The binder, a nanobody, covered a patch of neighbouring strands and an adjoining loop on a C-type lysozyme inhibitor domain-containing protein from Bacteroidota. That surface was largely polar, with serines, threonines, a glutamine and a glutamate among its small aliphatic residues. All structures and outcomes here came from prediction rather than measurement, and real binding may differ.

Target sequence: MRHTYLFVLLTFVATSISTSCIKEKETQPMSCVLETANAVFTEASIEVTYTLEVSGDYQVASFYYYDETGKVIIENPTGPSSITVALTNQKLLKAGAEGSVKTGAMKVSYTAQTNTNLYTGSDQCVQTTQ

Starting nanobody: QVQLVESGGGLVQAGGSLRLSCAASGITSSILSMAWYRQDPGKQRALVARIAIGGITIYDDSVKGRFTISRDNAKNTVHLQMNSLKPEDTAVYYCNAWDSATAKYYWGQGTQVTVSS

Backbone model:
Amino acid sequence: MRHTYLFVLLTFVATSISTSCIKEKETQPMSCVLETANAVFTEASIEVTYTLEVSGDYQVASFYYYDETGKVIIENPTGPSSITVALTNQKLLKAGAEGSVKTGAMKVSYTAQTNTNLYTGSDQCVQTTQ
Amino acid sequence: QVQLVESGGGLVQAGGSLRLSCAASGITSSILSMAWYRQDPGKQRALVARIAIGGITIYDDSVKGRFTISRDNAKNTVHLQMNSLKPEDTAVYYCNAWDSATAKYYWGQGTQVTVSS
Repeated sequence: MRHTYLFVLLTFVATSISTSCIKEKETQPMSCVLETANAVFTEASIEVTYTLEVSGDYQVASFYYYDETGKVIIENPTGPSSITVALTNQKLLKAGAEGSVKTGAMKVSYTAQTNTNLYTGSDQCVQTTQ
Repeated sequence: QVQLVESGGGLVQAGGSLRLSCAASGITSSILSMAWYRQDPGKQRALVARIAIGGITIYDDSVKGRFTISRDNAKNTVHLQMNSLKPEDTAVYYCNAWDSATAKYYWGQGTQVTVSS
């Protein structure tokens, strides 16, 4: 135990004061590996928008999505991003991201709206302050 | 095929408003999204706002809260209400439509928006 900070309890009798200038806690970056679930669509073609949203203290190592050619990877994006593509013939509908947040958020999502269907998916990683 | 015609561009003072309109004609029953793009000299067209047939909208961050995209499905028309205009909004604005039957994007001829300080 170290420093136990607990007994400090006492002087503070202070106890509590414990108050003290403590090195109690330090928010550590949380690793984020985001991936929307695989999805299928029934239309011959759809238009999908893939979105990377970020806020606070974050670092994105990669953002990816699938288009007609397959997986497209954006390395080290500097902020939020929105990409609209057309997909045909049951191509894969998926996006993801890797990175970390300290006090902040990363979210990936997609939306495709047709006459008869709405396709959505998302995944996110959030860490709030203490 | 789809043809798009823009209107409503022009010169306006900073802080003012403009409303752009785009009418789609031809075979329009399979148009699933319409959008406004802008083009600065020497650059690729960049998305300003998009609206899907069911009403879901996407905006570029720089225009959120100031611009509103809307669509009249019965008239096959899309509008861009541009409020609180800034000189940096000056650009050629293009109407865009995605047709699911052809899997192609169609473009209008563009309309100039100029915001003076």

Numbering runs sequentially along each chain, not by an antibody scheme. At the start, the nanobody's Ser33, Arg50 and Tyr105 converged on the target's Glu47, with Trp98 packed alongside. CDR2 lay over the target's Thr111 and Gln113. Each round altered the parent, the best design up to that point.

## Round 1: positions 50 and 52

Changing arginine 50 to lysine and alanine 52 to phenylalanine, both in CDR2, gave a design that ranked far higher and became the parent. Lys50 kept the salt bridge to the target's Glu47 and the packing on Thr84. Where alanine had reached only the target's Gln113, the phenyl ring covered Thr111, Ala112 and Gln113, plausibly burying more surface. The framework's Lys64 also gained a salt bridge to the target's Glu53. Neither substitution was tested alone.

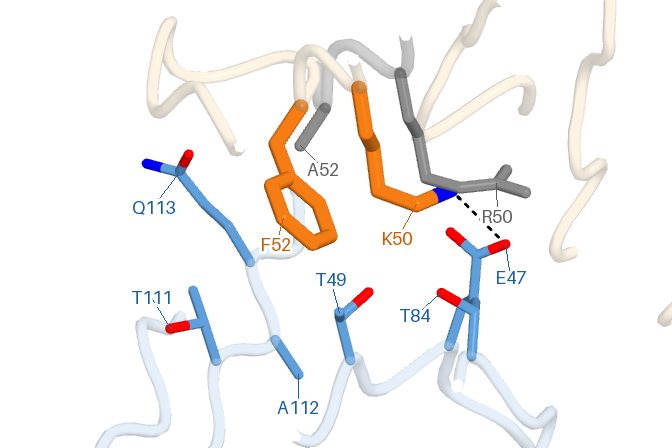
Arginine 50 to lysine and alanine 52 to phenylalanine, with old side chains gray, new ones orange, and target residues including Glu47 and Gln113 blue. In every panel, a dashed line is a polar contact in that particular model; a bond that most other predictions lack is treated as absent in the text.

## Round 2: positions 52 and 53

Phenylalanine 52 to tyrosine, with isoleucine 53 to tryptophan, was expected to make a much weaker binder. The parent's Phe52 had rested on the target's strand and Ile53 on its loop residue Thr114, but the variant could not be placed reliably. Either larger side chain may have crowded the interface.

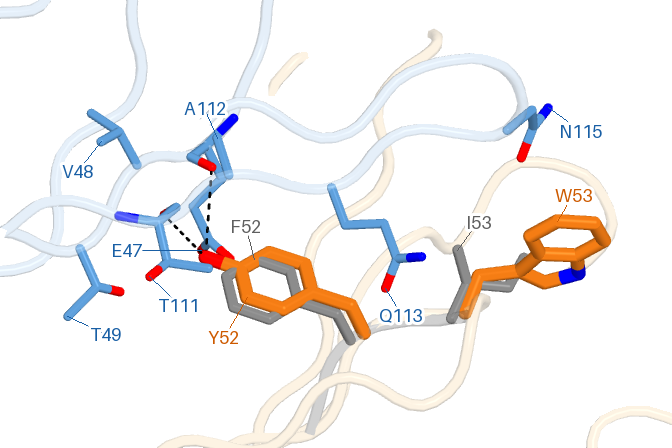
Phenylalanine 52 to tyrosine and isoleucine 53 to tryptophan, near the target's Thr111, Gln113 and Asn115.

## Round 3: positions 52 and 55

With phenylalanine 52 to leucine and glycine 55 to lysine, the ranking hardly moved, and the parent stayed. Leucine packed only on the target's Gln113, which Lys55 merely grazed, as glycine had. The binder's Ile56 lost its backbone hydrogen bond to Gln113 but gained packing on the target's Thr111, perhaps compensating for the missing ring.

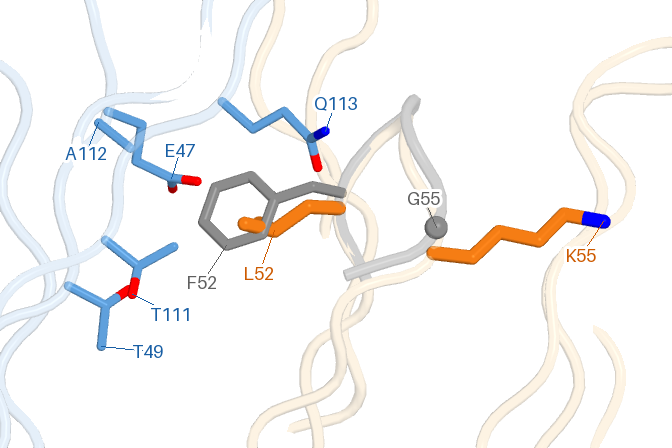
Phenylalanine 52 to leucine and glycine 55 to lysine, beside the target's Thr111, Ala112 and Gln113.

## Round 4: positions 50 and 55

Lysine 50 to arginine, paired with glycine 55 to serine, ranked far lower. No dependable complex emerged. Arginine had bridged to the target's Glu47 in the starting design, so suspicion fell on Ser55 or the combination. Yet position 55 had just accepted lysine, and its marginal contact with the target's Gln113 offered no explanation.

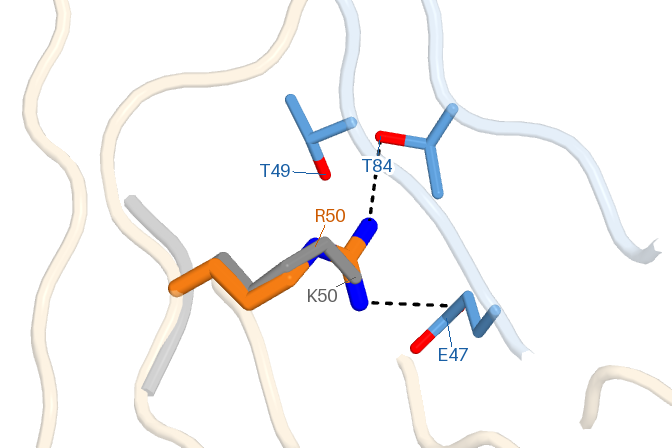
Lysine 50 to arginine, with the target's Glu47, Thr49 and Thr84.

## Round 5: positions 50 and 52

Combining lysine 50 to arginine with phenylalanine 52 to leucine produced a design about level with the parent, which was retained. Arginine preserved the contacts with the target's Glu47 and Thr84, while leucine again reached only Gln113 and the binder's Ile56 picked up Thr111. Either long, positive side chain apparently suited position 50.

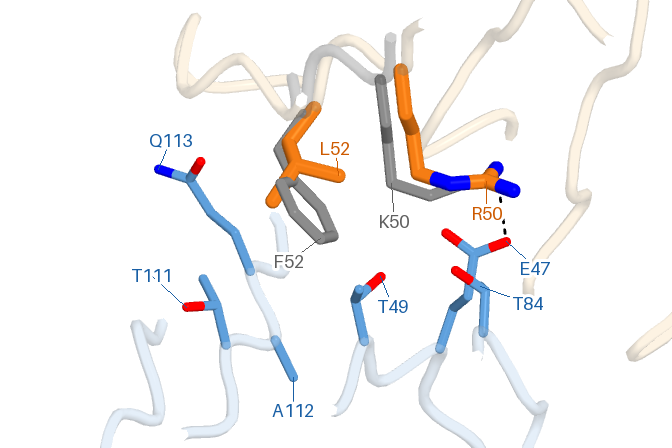
Lysine 50 to arginine and phenylalanine 52 to leucine, facing the target's Glu47, Thr84 and Gln113.

## Round 6: position 105

Tyrosine 105 to arginine, in CDR3, was expected to weaken binding. Tyrosine had both hydrogen-bonded to and packed on the target's Glu47; arginine offered a salt bridge instead, and the binder's Lys50 lost its packing on the target's Thr84. A second charge on an already paired glutamate may not have repaid those losses.

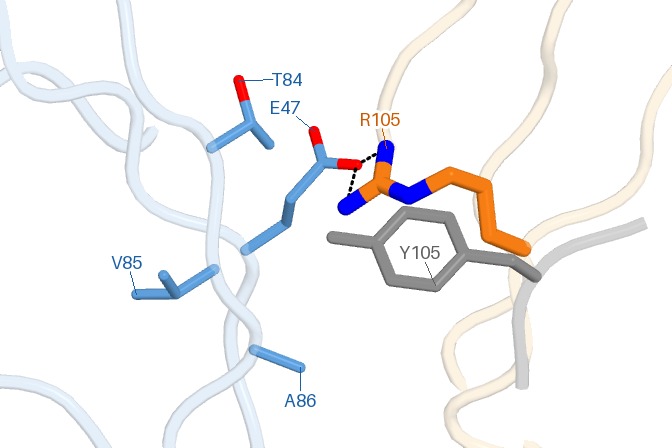
Tyrosine 105 to arginine, near the target's Glu47 and Ala86.

## Round 7: positions 52 and 98

The variant carrying phenylalanine 52 to lysine and tryptophan 98 to phenylalanine ranked lower. Lys52 hydrogen-bonded to the target's Thr49 and the backbone of Thr111, but packed only on Gln113. In CDR3, the smaller ring at 98 held the target's Ile46, Glu47 and Ala86 and gave up Ser45. The new polar bonds seemingly did not offset reduced packing, though the cost could not be assigned to one site.

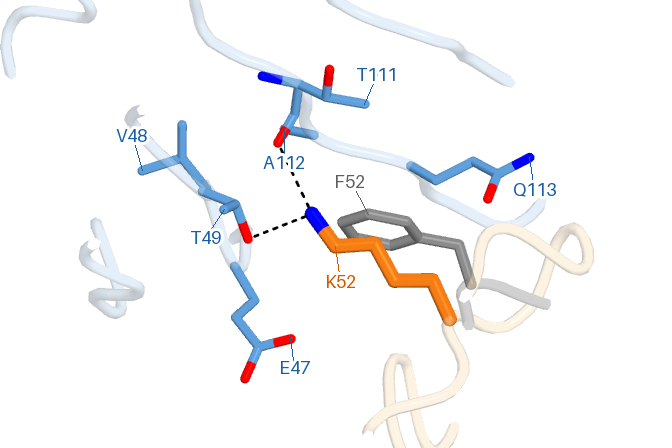
Phenylalanine 52 to lysine, with the target's Thr49, Thr111 and Gln113.

## Round 8: position 50

A much weaker binder was predicted for lysine 50 to histidine. The model found no convincing placement. Shorter and mostly neutral, histidine probably could not replace lysine's salt bridge to the target's Glu47.

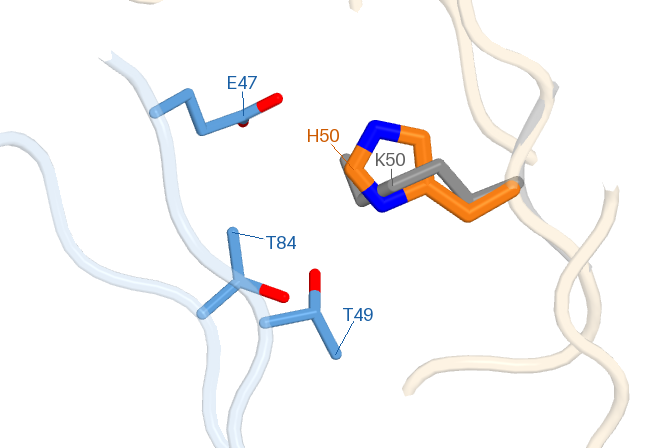
Lysine 50 to histidine, overlaid on the parent's pose beside the target's Glu47 and Thr84.

## Round 9: position 32

Leucine 32 to glutamine, in CDR1, ranked higher and was carried forward. Leucine had simply leaned on the target's Thr114, whereas glutamine hydrogen-bonded to both the backbone and side chain of Asn115. An amide evidently suited this polar loop better than a hydrocarbon. The binder's Ile58 also gained packing on the target's Thr111.

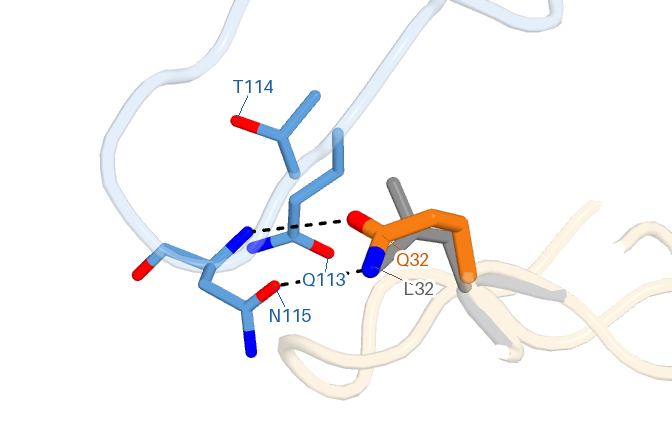
Leucine 32 to glutamine, against the target's Gln113, Thr114 and Asn115.

## Round 10: positions 52 and 58

Phenylalanine 52 to leucine, together with isoleucine 58 to valine, was expected to bind more weakly. Both shortened CDR2 side chains lost the target's Thr111, with Leu52 keeping Gln113 and Val58 keeping Thr49. The binder's Gly55 and Ile56 also lost backbone hydrogen bonds to Gln113. Leucine had been tolerated in earlier pairs, so trimming both positions may have removed too much, even though Ile56 again reached Thr111.

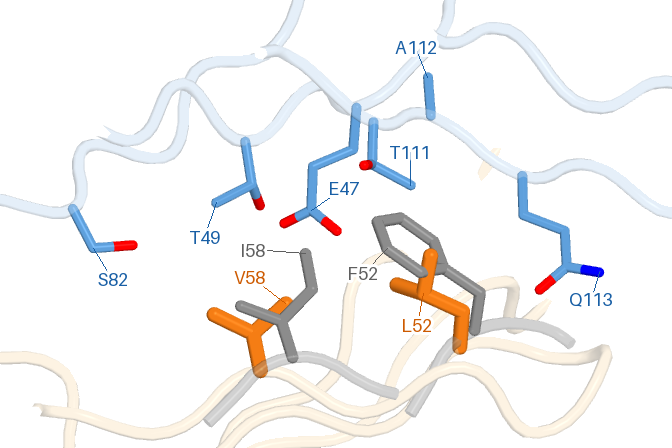
Phenylalanine 52 to leucine and isoleucine 58 to valine, over the target's Thr49, Thr111 and Gln113.

## Round 11: positions 56 and 98

Substituting isoleucine 56 to threonine and tryptophan 98 to arginine sent the design far down the ranking. Its binding position was left uncertain. Ile56 had packed on the target's Gln113 and Leu118, and Trp98 across Ser45, Ile46, Glu47 and Ala86. Making both sites more polar presumably undermined that packing, although their shares could not be separated.

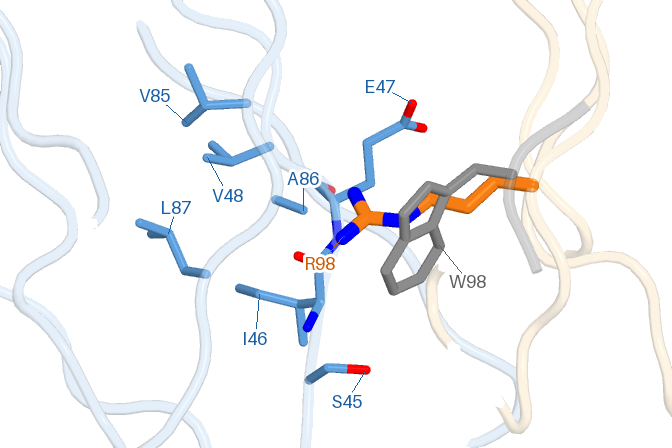
Tryptophan 98 to arginine, superposed on the parent's pose near the target's Ser45, Ile46, Glu47 and Ala86.

## Round 12: position 52

Phenylalanine 52 to serine ranked far below the parent. Serine hydrogen-bonded to the target's Gln113 but left Thr111 and Ala112 uncovered, and the backbone bonds from the binder's Gly55 and Ile56 to Gln113 disappeared. The ring thus seemed to help seat the rest of CDR2.

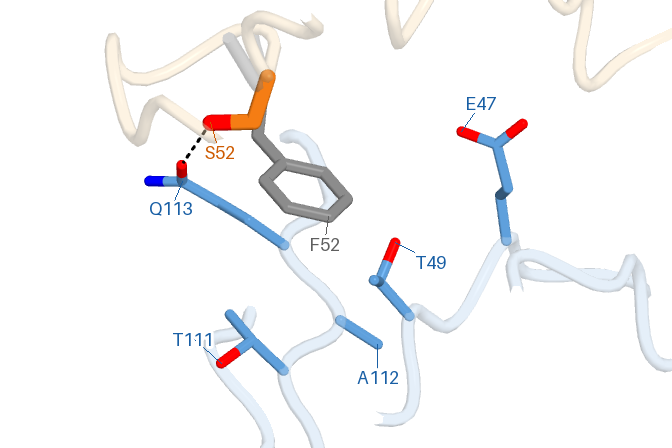
Phenylalanine 52 to serine, beside the target's Thr111, Ala112 and Gln113.

## Round 13: positions 53 and 56

Weaker binding was predicted for isoleucine 53 to valine with isoleucine 56 to leucine. Val53 retained the contacts with the target's Thr114 and Asn115. Leu56 kept its backbone bond to the target's Gln113, but its packing shifted from Gln113 and Leu118 to Thr111. Branching at the beta carbon may have fitted position 56 better, though the pair did not isolate this.

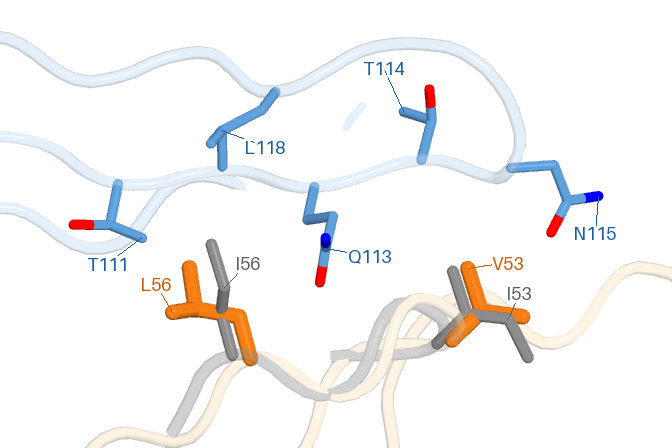
Isoleucine 53 to valine and isoleucine 56 to leucine, near the target's Thr111, Gln113, Thr114 and Leu118.

## Round 14: position 52

With phenylalanine 52 to asparagine, the design was expected to be a far weaker binder. Asparagine scarcely reached the target's Gln113, and the binder's Gly54, Gly55 and Ile56 all lost their backbone bonds to that residue. As with serine, a small polar group appeared unable to support the loop.

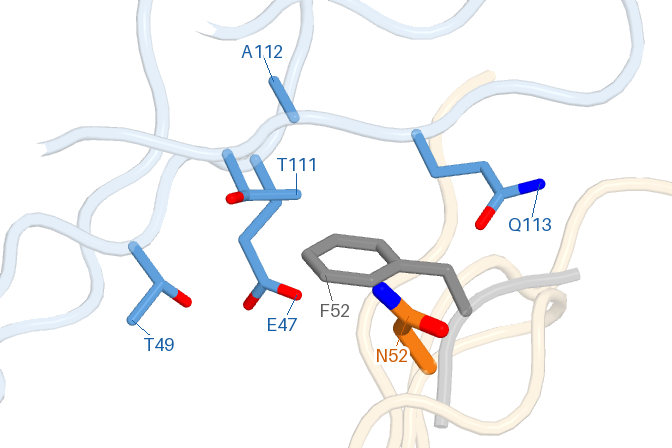
Phenylalanine 52 to asparagine, with the target's Thr111, Ala112 and Gln113.

## Round 15: position 50

Lysine 50 to threonine ranked much lower. As with histidine, no trustworthy arrangement of the two chains was found. Threonine lacks both the reach and the charge with which lysine had engaged the target's Glu47, the likely reason for the fall.

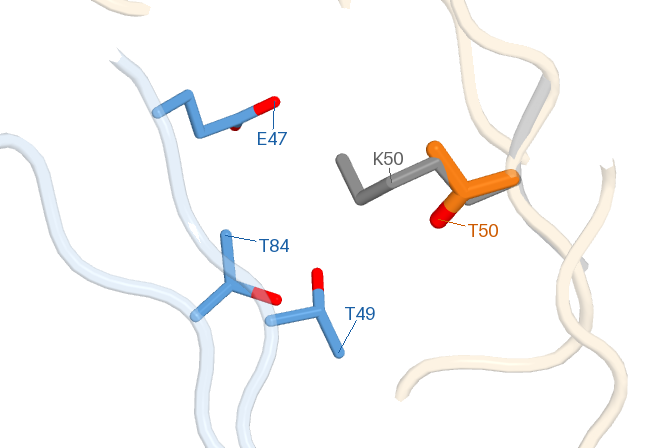
Lysine 50 to threonine, placed on the parent's pose near the target's Glu47 and Thr84.

## Round 16: positions 56 and 105

Isoleucine 56 to valine, alongside tyrosine 105 to arginine, was expected to give a stronger binder, and both were kept. Val56 let go of the target's Leu118 but retained its packing and backbone bond at Gln113, while Arg105 replaced tyrosine's contacts with a salt bridge to the target's Glu47. The binder's Gln32 gave up its bond to the side chain of the target's Asn115 and bonded to the backbones of Glu47 and Gln113. Arg105 alone had ranked lower in round 6, so the gain may have come from Val56, the changed setting with Gln32, or their combination.

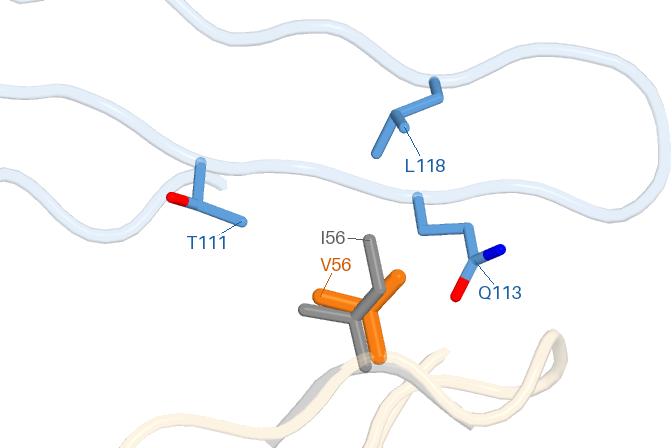
Isoleucine 56 to valine, beside the target's Thr111, Gln113 and Leu118.

## What the predictions favored

The best design came from round 16 and carried Gln32, Lys50, Phe52, Val56 and Arg105. It ranked far above the start, with a confidently predicted interface.

Final nanobody: QVQLVESGGGLVQAGGSLRLSCAASGITSSIQSMAWYRQDPGKQRALVAKIFIGGVTIYDDSVKGRFTISRDNAKNTVHLQMNSLKPEDTAVYYCNAWDSATAKRYWGQGTQVTVSS

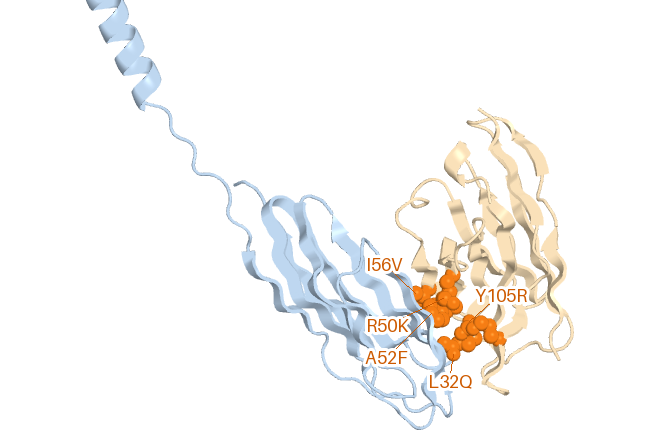
The final complex, with the target pale blue, the binder pale orange and side chains differing from the start as orange spheres.

The predictions favored a binder anchored on the target's Glu47 and Gln113. Glu47 called for a long, positive side chain at binder position 50, lysine or arginine, with Ser33 adding a hydrogen bond; arginine at 105 was favored only alongside Gln32 and Val56. The target's strand from Thr111 to Gln113 preferred hydrophobic bulk at 52, with phenylalanine covering most and leucine sometimes sufficing, while the backbone of binder residues 54 to 56 bonded to Gln113. Glutamine at 32 supplied further hydrogen bonds.

The top designs also kept isoleucine or valine at 56, isoleucine at 53 and 58, and tryptophan at 98, although these were varied only in pairs. The clearest things to avoid were short, uncharged residues at 50 and small polar ones at 52. Enlarging 52 and 53 together, or making 56 and 98 polar together, was also strongly disfavored.